Reshaping a minibinder against Cas2

The target is the CRISPR-associated endoribonuclease Cas2 from Pseudomonadota: MQADEVRFMWLMVFFDLPTRTKPQRRRANRFRQFLKKDGYIMLQFSVYARVCRGQDAVDKHVRRVRTSLPKEGSVRTLQVTDRQYGRMELMLGIAPKTEEIGSSQMVLL

The starting binder is: DEEGDEEELLEFLKEYPDLRNVVAFLIKLAVDAALEFMKETGADVVFASVRLDLDDAVVVVTVTLRATPSGLKIKITITITIDGKEYTFTIKN

This is the structural model for those sequences.
């Protein structure tokens, strides 16, 4: 692989914004809409991801997030390569009800 | 907050600062995914496990949610593997 060529990366933006009051909810929704319009997809309610072609695109989109930050809360970013993003695995499951979840283990009988 | 390994995790992340946002990201993703899955299924106990393979480390976060009459119980297990050595941290509410 040519290391000097353009390389695809993923820029994740994830956040914890206050939503207790109606103005806070409006500001949080405005930030979500900004991300959608700027080419991000929603992975989860507070986790968004955008593919970027090269480091310059990552840096540009980080600056755009920085200029659009809400007044309150926290916003974080994480950059990974396209290969790392593609290797990310999410597993979901339902567990049998057990009394041991309050302890340190789950037991199937 | 004194239950589990939160302080140990924070000390570990001081030595590996590039992993701080990785761990924070995976926790947020796993918590959100588990909550949505619990709503969709109506199940009393669900888990979400997210794995991210960074070339120098593998990070796995598993969130288990239990709905009880008194509220939601949350268990978060973070496993970080560097050079074949595994470090595990558990956080509960």
């Amino acid at each position: 692989m040519q290391a000097d060529e353009v390389r695809f990366m993923w820029l994740m933006v994830f956040f914890d914004l206050p939503t207790r009051t109606k103005p806070q909810r409006r500001r949080a929704n405005r930030f979500r809409q900004f991300l959608k319009k700027d080419g991000y997809i929603m992975l989860q309610f507070s986790v968004y991801a955008r593919v970027c072609r090269g480091q310059d695109a990552v840096d540009k989109h980080v600056r755009r997030v920085r200029t659009s930050l809400p007044k309150e809360g926290s916003v974080r970013t994480l950059q990974v390569t396209d290969r790392q993003y593609g290797r990310m695995e999410l597993m979901l499951g339902i567990a049998p009800k057990t009394e041991e979840i309050g302890s340190s283990q789950m037991v199937l009988l | 907050d004194e239950e589990g390994d939160e302080e140990e995790l924070l000390e570990f992340l001081k030595e590996y600062p590039d992993l701080r946002n990785v761990v924070a990201f995976l926790i947020k993703l796993a918590v959100d995914a588990a909550l949505e899955f619990m709503k969709e299924t109506g199940a009393d106990v669900v888990f979400a496990s997210v794995r991210l393979d960074l070339d120098d480390a593998v990070v796995v976060v598993t969130v288990t949610l239990r709905a009880t009459p008194s509220g939601l119980k949350i268990k978060i297990t973070i496993t970080i593997t560097i050079d074949g050595k595994e470090y595990t941290f558990t956080i509960k509410n």

None of these binders has been made or tested; structures and binding effects alike are predictions.

Problem. The starting binder is the incumbent, the design to beat. Its Phe37 rests on the target's Leu92, Gly93 and Ile94, its Arg66 grazes the target, and its Lys75 has no lasting contact. Does the F37H, R66V, K75Y mutant improve binding?

Solution. No, a regression is predicted. His37 keeps the target's Leu92 and Gly93 but loses Ile94. A smaller, more polar ring may suit this nonpolar surface less well, though the other replacements could contribute.

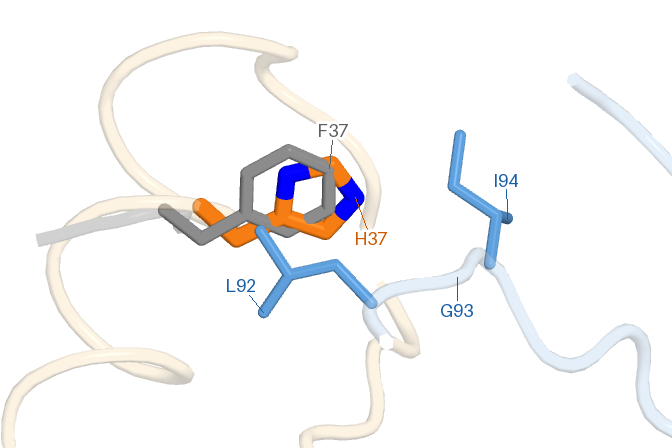
F37H beside the target's Leu92, Gly93 and Ile94, with the old side chain gray, the new one orange and target residues blue. Dashes in these pictures mark polar contacts in a single prediction; some don't hold up in repeat predictions, and the text doesn't count them.

Problem. Binder Val31 has no stable contact, while Val45 and Ser49 form backbone hydrogen bonds with the target's Ala95 and Met91. Is V31G, V45A, S49T worth pursuing?

Solution. Yes, it is predicted to bind better and becomes the incumbent. Both backbone bonds persist, and binder Phe47, Arg51 and Leu52 gain contact with target Ile94, Glu89 and Gln84, respectively. Threonine favors strands and alanine takes little room, so the binder's strand may settle more snugly.

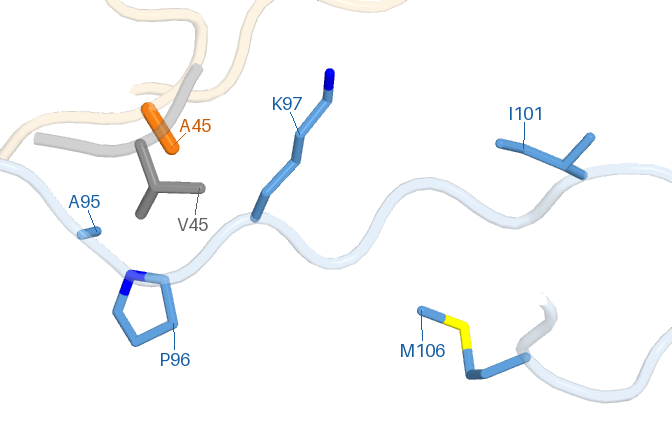
V45A with the target's Ala95, Pro96 and Lys97.

Problem. Binder Leu26 brushes target Met88. Binder Phe37 and Phe47 both lie against target Leu92 and Gly93, and Phe47 also reaches Ile94. If L26F, F37Y and F47I were the only differences from the incumbent, would binding stay the same?

Solution. No, predicted binding falls sharply, and no reliable bound structure emerges. Altering both neighboring rings may disrupt their shared packing, but the cause is unresolved.

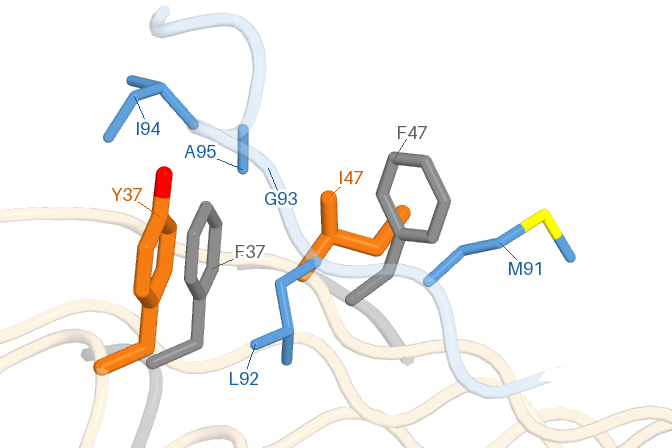
F47I and F37Y near the target's Leu92, Gly93 and Ile94.

Problem. Binder Phe25 sits on a helix, among the target's Met12, Phe14, Val47, Leu78 and Met88. Binder Glu36 and Leu54 only skim target Gln44 and Gln84. Is F25Q, E36P, L54K a gain, a loss or neutral?

Solution. A large predicted loss, with no trustworthy placement on the target. Glutamine brings a polar amide to an oily patch, and proline tends to break helices; either could be responsible.

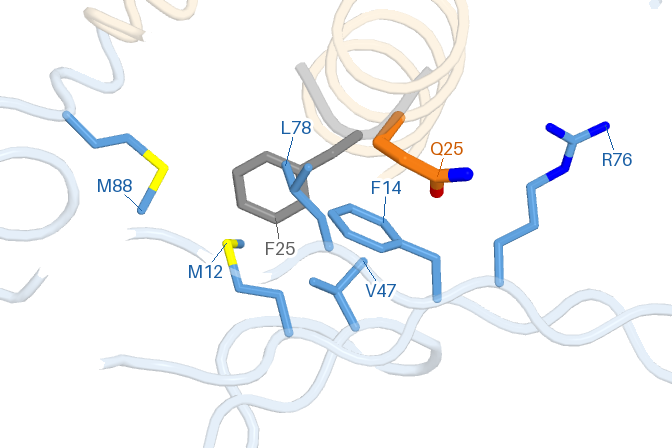
F25Q among the target's Met12, Phe14, Val47, Leu78 and Met88.

Problem. Along the binder's strand, Ala45 meets target Ala95, Phe47 covers target Leu92 through Ile94, and Asp53 forms a salt bridge with target Arg87. Should we worry about A45L, F47I, D53Y?

Solution. Yes, binding is predicted to worsen greatly. The binder shifts, Leu45 loses the backbone bond to target Ala95, and Ile47 keeps its bond to target Gly93 but loses the packing. Tyr53 touches target Arg87 without pairing charges. Leucine may crowd the strand while isoleucine cannot cover what the ring did.

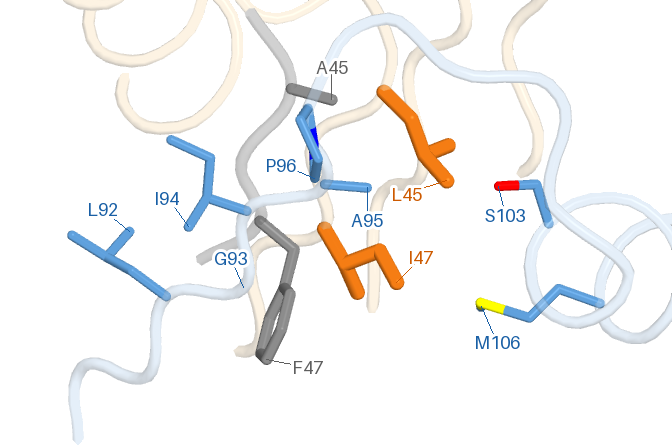
F47I and A45L along the target's Leu92 through Pro96.

Problem. Binder Phe25 fills the patch around target Phe14, Glu36 grazes target Gln44, and Ala48 lightly meets target Leu90 through Leu92. Is binding diminished by F25H, E36Q, A48L?

Solution. Yes, greatly, by prediction, and the complex cannot be modelled with confidence. Histidine may be too polar for the patch, or leucine too bulky at 48.

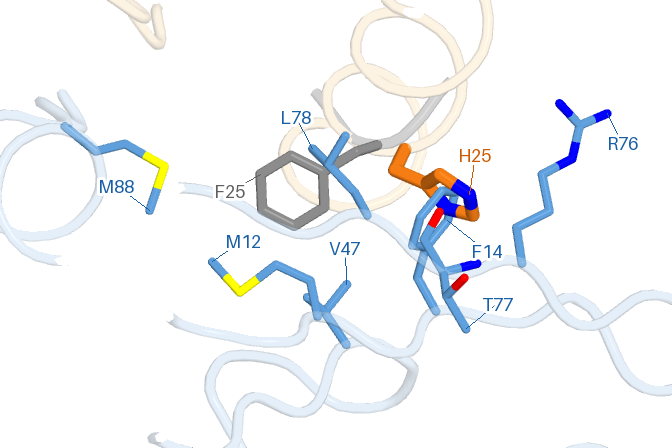
F25H, overlaid on the earlier design's pose, with the target's Met12, Phe14, Val47 and Leu78.

Problem. Binder Val22 touches target Leu78, Ala33 touches target Gln44 and Leu90, and Ala43 touches target Ile94. Does V22I, A33L, A43I represent an improvement?

Solution. No, it is a predicted regression. These contacts survive, Leu33 also reaches target Leu109, and binder Glu36 and Arg51 gain polar bonds, while binder Leu29 leaves target Met88. Extra bulk at 33 might nudge the helix, but the contacts do not clearly explain the decline.

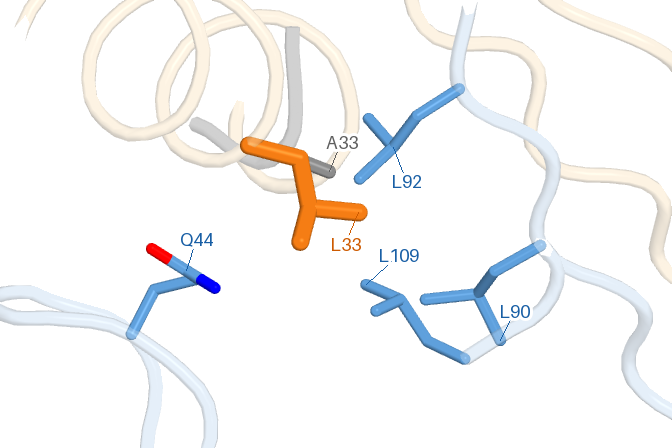
A33L with the target's Gln44, Leu90, Leu92 and Leu109.

Problem. Binder Asn21 hydrogen-bonds to the backbone of target Thr77, Phe25 occupies the oily patch, and Ala45 pairs with target Ala95. Is N21Q, F25K, A45M worth pursuing?

Solution. No, it is expected to bind far worse, and its position on the target is uncertain. Burying lysine's charge at 25 would be costly, and methionine may crowd position 45.

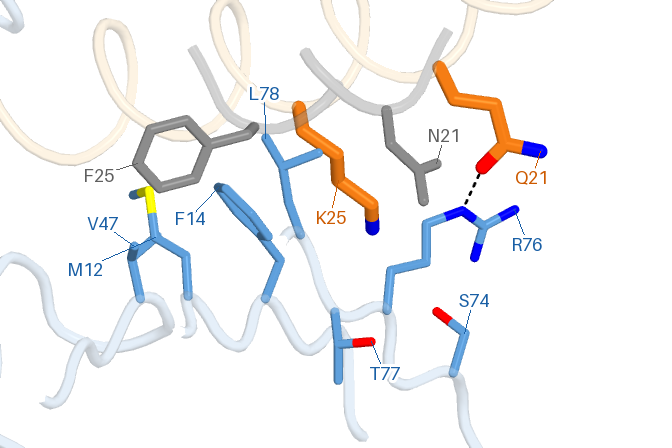
F25K and N21Q near the target's Met12, Phe14, Thr77 and Leu78.

Problem. Binder Asp32 touches target Gln44 and bonds to the backbone of Ser46, while binder Phe25 and Ala45 contact the oily patch and target Ala95. With only F25L, D32E and A45G changed, would binding stay the same?

Solution. Yes, about the same in the prediction, so the incumbent stays. Leu25 keeps target Met12, Phe14 and Leu78 but loses Val47 and Met88. Gly45 retains only the backbone bond. The longer Glu32 adds hydrogen bonds to the target's Phe45 backbone and Ser46, perhaps offsetting the lost packing.

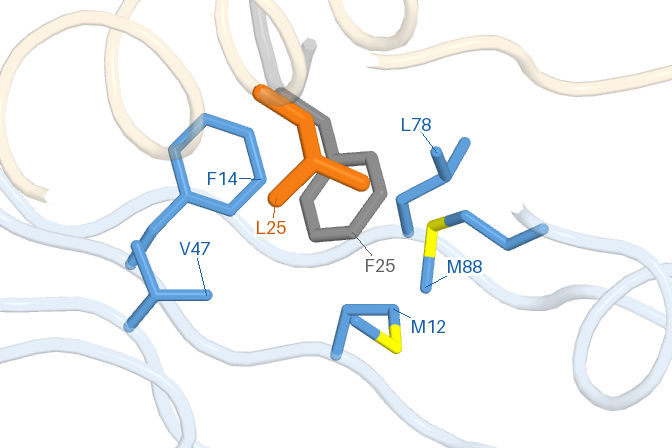
F25L among the target's Met12, Phe14, Val47, Leu78 and Met88.

Problem. Binder Val22 rests on target Leu78, Asp44 forms a salt bridge with target Lys97, and Arg66 brushes target Thr98. Is V22I, D44E, R66G a gain, a loss or neutral?

Solution. Neutral, as computed, and it is not kept. Ile22 and Glu44 preserve the chemistry and partners of their predecessors, and Gly66 gives up only a marginal contact. This tolerance of V22I casts more suspicion on A33L or A43I in the earlier decline.

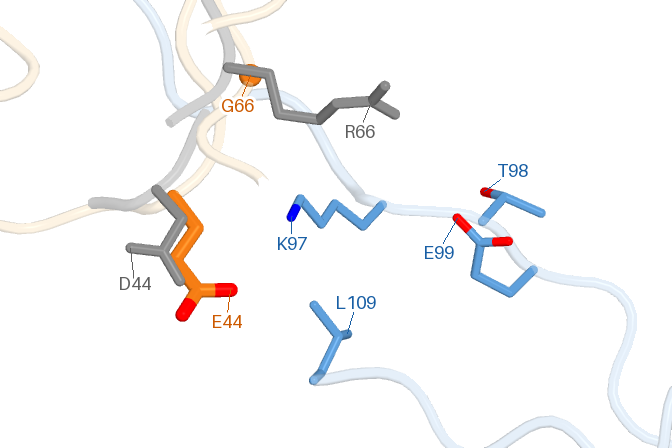
R66G and D44E near the target's Lys97, Thr98 and Glu99.

Problem. Binder Asp32 bonds to the backbone of target Ser46, and binder Phe37 and Phe47 cover target Leu92 and Gly93. Is D32M, F37W, F47M cause for concern?

Solution. Yes, a steep drop in binding is predicted. Met32 touches the target's loop without hydrogen-bonding to it, and Met47 loses target Leu92 and Ile94. Trp37 gains a bond to the backbone of target Gly93, apparently too little to compensate.

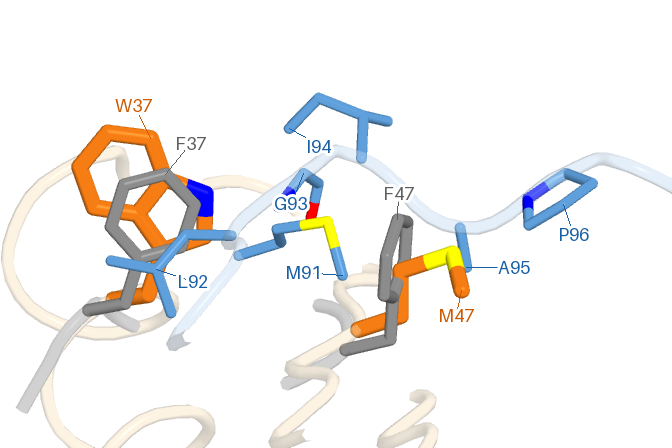
F47M and F37W along the target's Met91 through Pro96.

Problem. Binder Ala24 touches target Phe14 and Arg76, Asp32 meets target Gln44 and Ser46, and Ala33 touches target Gln44 and Leu90. Is binding diminished by A24L, D32E, A33S?

Solution. No, predicted binding is enhanced, and this mutant becomes the incumbent. Leu24 keeps alanine's partners. Glu32 hydrogen-bonds to the target's Phe45 backbone and Ser46, and binder Ser33 and Glu36 both bond to target Gln44. This polar network may outweigh the lost salt bridge between binder Asp44 and target Lys97, though no replacement earns the credit alone.

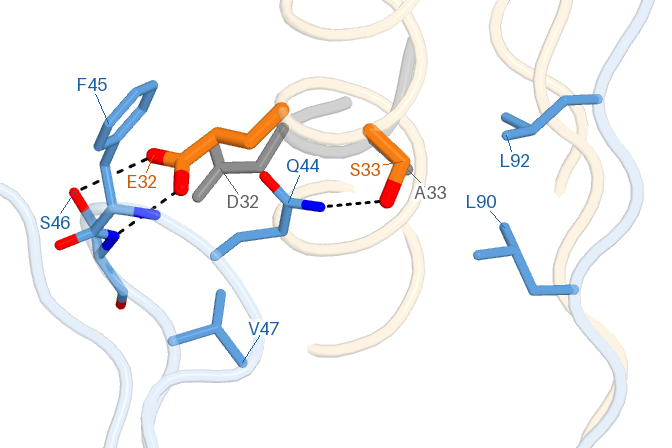
D32E and A33S with the target's Gln44, Phe45, Ser46 and Leu90.

Problem. Binder Val22 contacts target Leu78, Leu24 lies on target Phe14 and Arg76, and Asp55 skims target Gln84. Is V22T, L24M, D55E an improvement?

Solution. No, predicted binding is neither better nor worse, and the incumbent remains. Met24 and Glu55 keep the same partners, while Thr22 loosens from target Leu78, suggesting that this contact matters little.

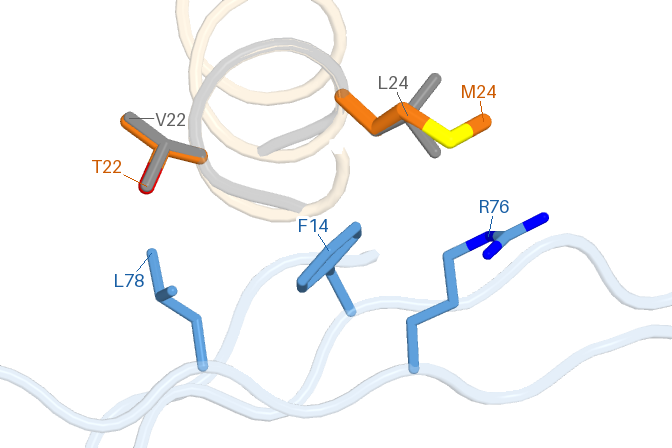
L24M and V22T beside the target's Phe14, Arg76 and Leu78.

Problem. Binder Phe25 sits in the oily patch, Leu29 touches target Gln44 and Met88, and Phe37 lies on target Leu92 and Gly93. Is F25Y, L29V, F37E worth pursuing?

Solution. No, predicted binding is far worse, with no dependable bound arrangement. A hydroxyl at 25 and a charge at 37 would both face nonpolar surfaces, and valine may leave a gap at 29.

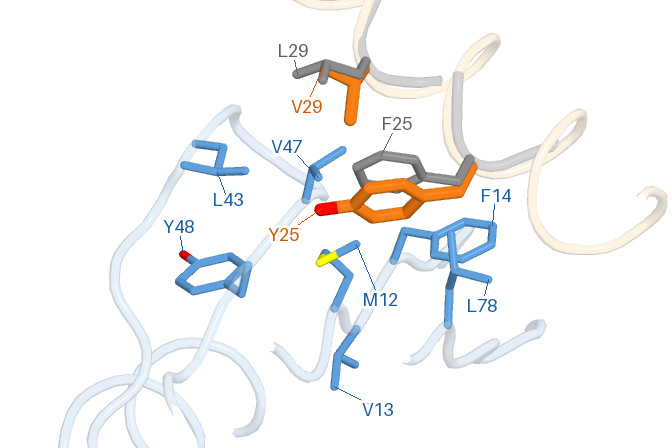
F25Y and L29V, overlaid on the earlier design's pose, with the target's Met12, Phe14, Val47 and Leu78.

Problem. Binder Phe25 contacts the patch that includes target Val47 and Met88. Binder Glu36 hydrogen-bonds to target Gln44, and Arg66 to the backbone of target Pro96. Would F25H, E36K and R66H leave binding the same?

Solution. No, it is expected to decrease greatly. His25 trades target Val47 and Met88 for Arg76 and Thr77. The bonds from 36 and 66 vanish, as does one from binder Lys28 to the backbone of target Phe15. Poorer burial and fewer hydrogen bonds probably both contribute.

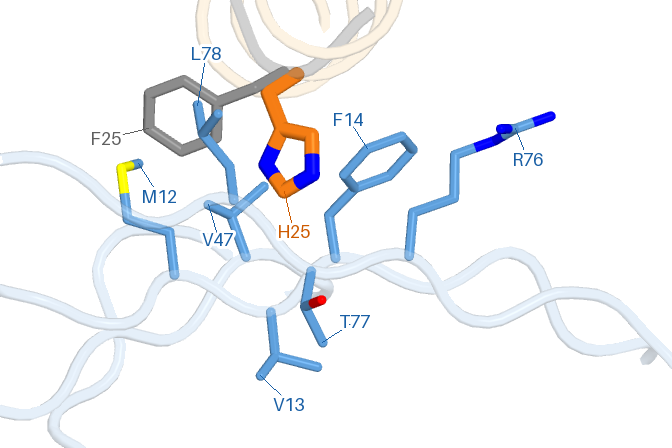
F25H with the target's Met12, Phe14, Val47, Arg76, Thr77 and Leu78.

Problem. Binder Leu24 lies on target Phe14 and Arg76, Ala43 touches target Ile94, and Asp53 grazes target Gln84. Is L24D, A43I, D53Q a gain, a loss or neutral?

Solution. Neutral in the prediction, and not carried forward. Asp24 adds a salt bridge to target Arg76, perhaps repaying the loss of nonpolar bulk. Ile43 still touches target Ile94, and Gln53 stays marginal. With A43I tolerated here, A33L is the likeliest source of the earlier decline.

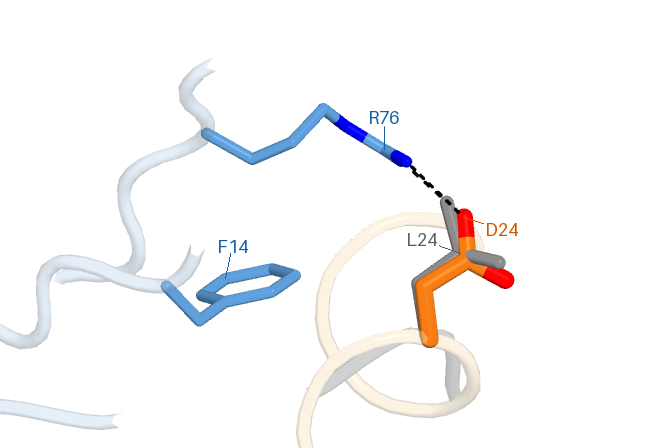
L24D beside the target's Phe14 and Arg76.

Problem. Binder Arg20 sits near the like-charged target Arg76, Glu32 bonds to target Phe45 and Ser46, and Phe47 covers target Leu92 through Ile94. Should R20L, E32N, F47Y worry us?

Solution. No, predicted binding hardly moves, and the incumbent stands. Asn32 keeps only its bond to the target's Phe45 backbone, binder Ser33 and Arg66 lose their hydrogen bonds, and Tyr47 retains target Leu92 and Gly93. Leu20 removes the charge repulsion, which may balance these losses.

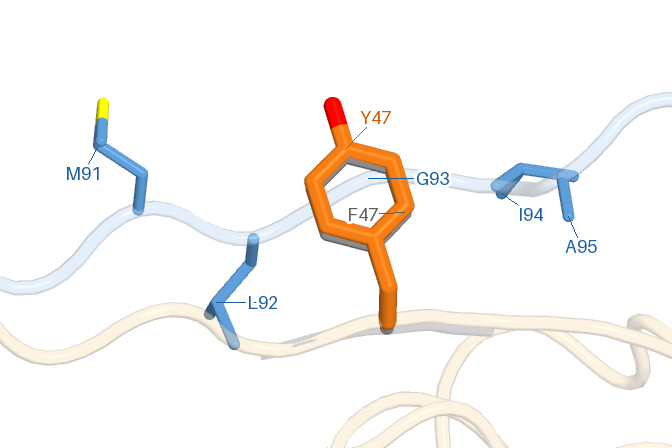
F47Y along the target's Met91 through Ala95.

Problem. Binder Asn21 bonds to the backbone of target Thr77, Val22 touches target Leu78, and Leu24 rests on target Phe14 and Arg76. Is binding diminished by N21V, V22T, L24Q?

Solution. No, it is predicted to be about equal, so the incumbent holds. Val21 exchanges its hydrogen bond for contact with target Leu78, Thr22 draws away from that leucine, and Gln24 bonds to target Arg76. Polar and nonpolar contacts seem interchangeable at this edge.

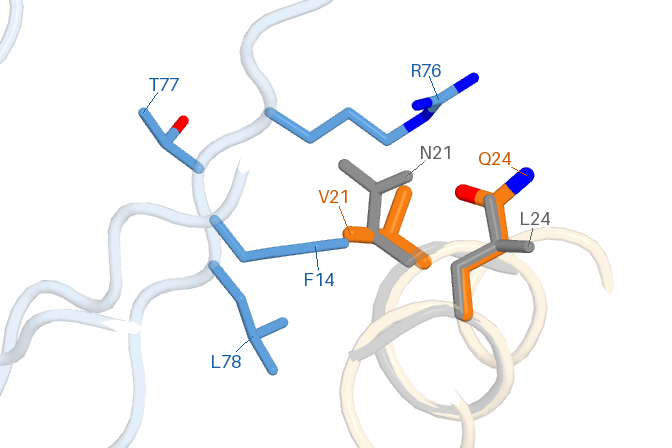
N21V and L24Q with the target's Phe14, Arg76, Thr77 and Leu78.

The best design carries V31G, V45A, S49T, A24L, D32E and A33S. Its interface is modelled with confidence, and it is predicted to bind far better than the starting binder: DEEGDEEELLEFLKEYPDLRNVVLFLIKLAGESALEFMKETGADAVFATVRLDLDDAVVVVTVTLRATPSGLKIKITITITIDGKEYTFTIKN

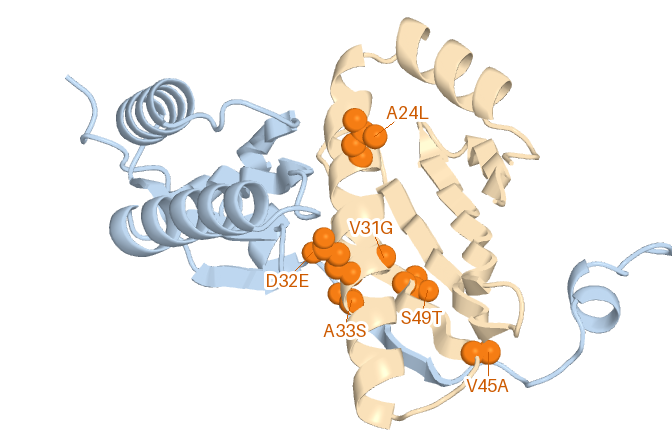
The final complex, with the target pale blue, the binder pale orange and side chains that differ from the start as orange spheres.

Against Cas2, the predictions favor a helix and a strand working together. The helix needs a hydrophobic residue at 25 for the target's Met12, Phe14, Val47, Leu78 and Met88: phenylalanine, or possibly leucine. Further along, they favor hydrogen-bonding side chains facing target Gln44 through Ser46, as with Glu32, a small Ser33 and Glu36. The strand pairs through its backbone at 45, 47, 49 and 51 with target Ala95, Gly93, Met91 and Glu89. Here they favor a small residue at 45, phenylalanine or tyrosine at 47, and Phe37 alongside to cover target Leu92. Binder positions 21, 22, 24 and 43 appear more forgiving.

Because replacements came in groups, the warnings are inferences. Avoid polar or charged groups at 25, leucine at 33, long side chains at 45, and loss of the ring at 47. Every mutant that replaced Phe37 also fared worse in the predictions.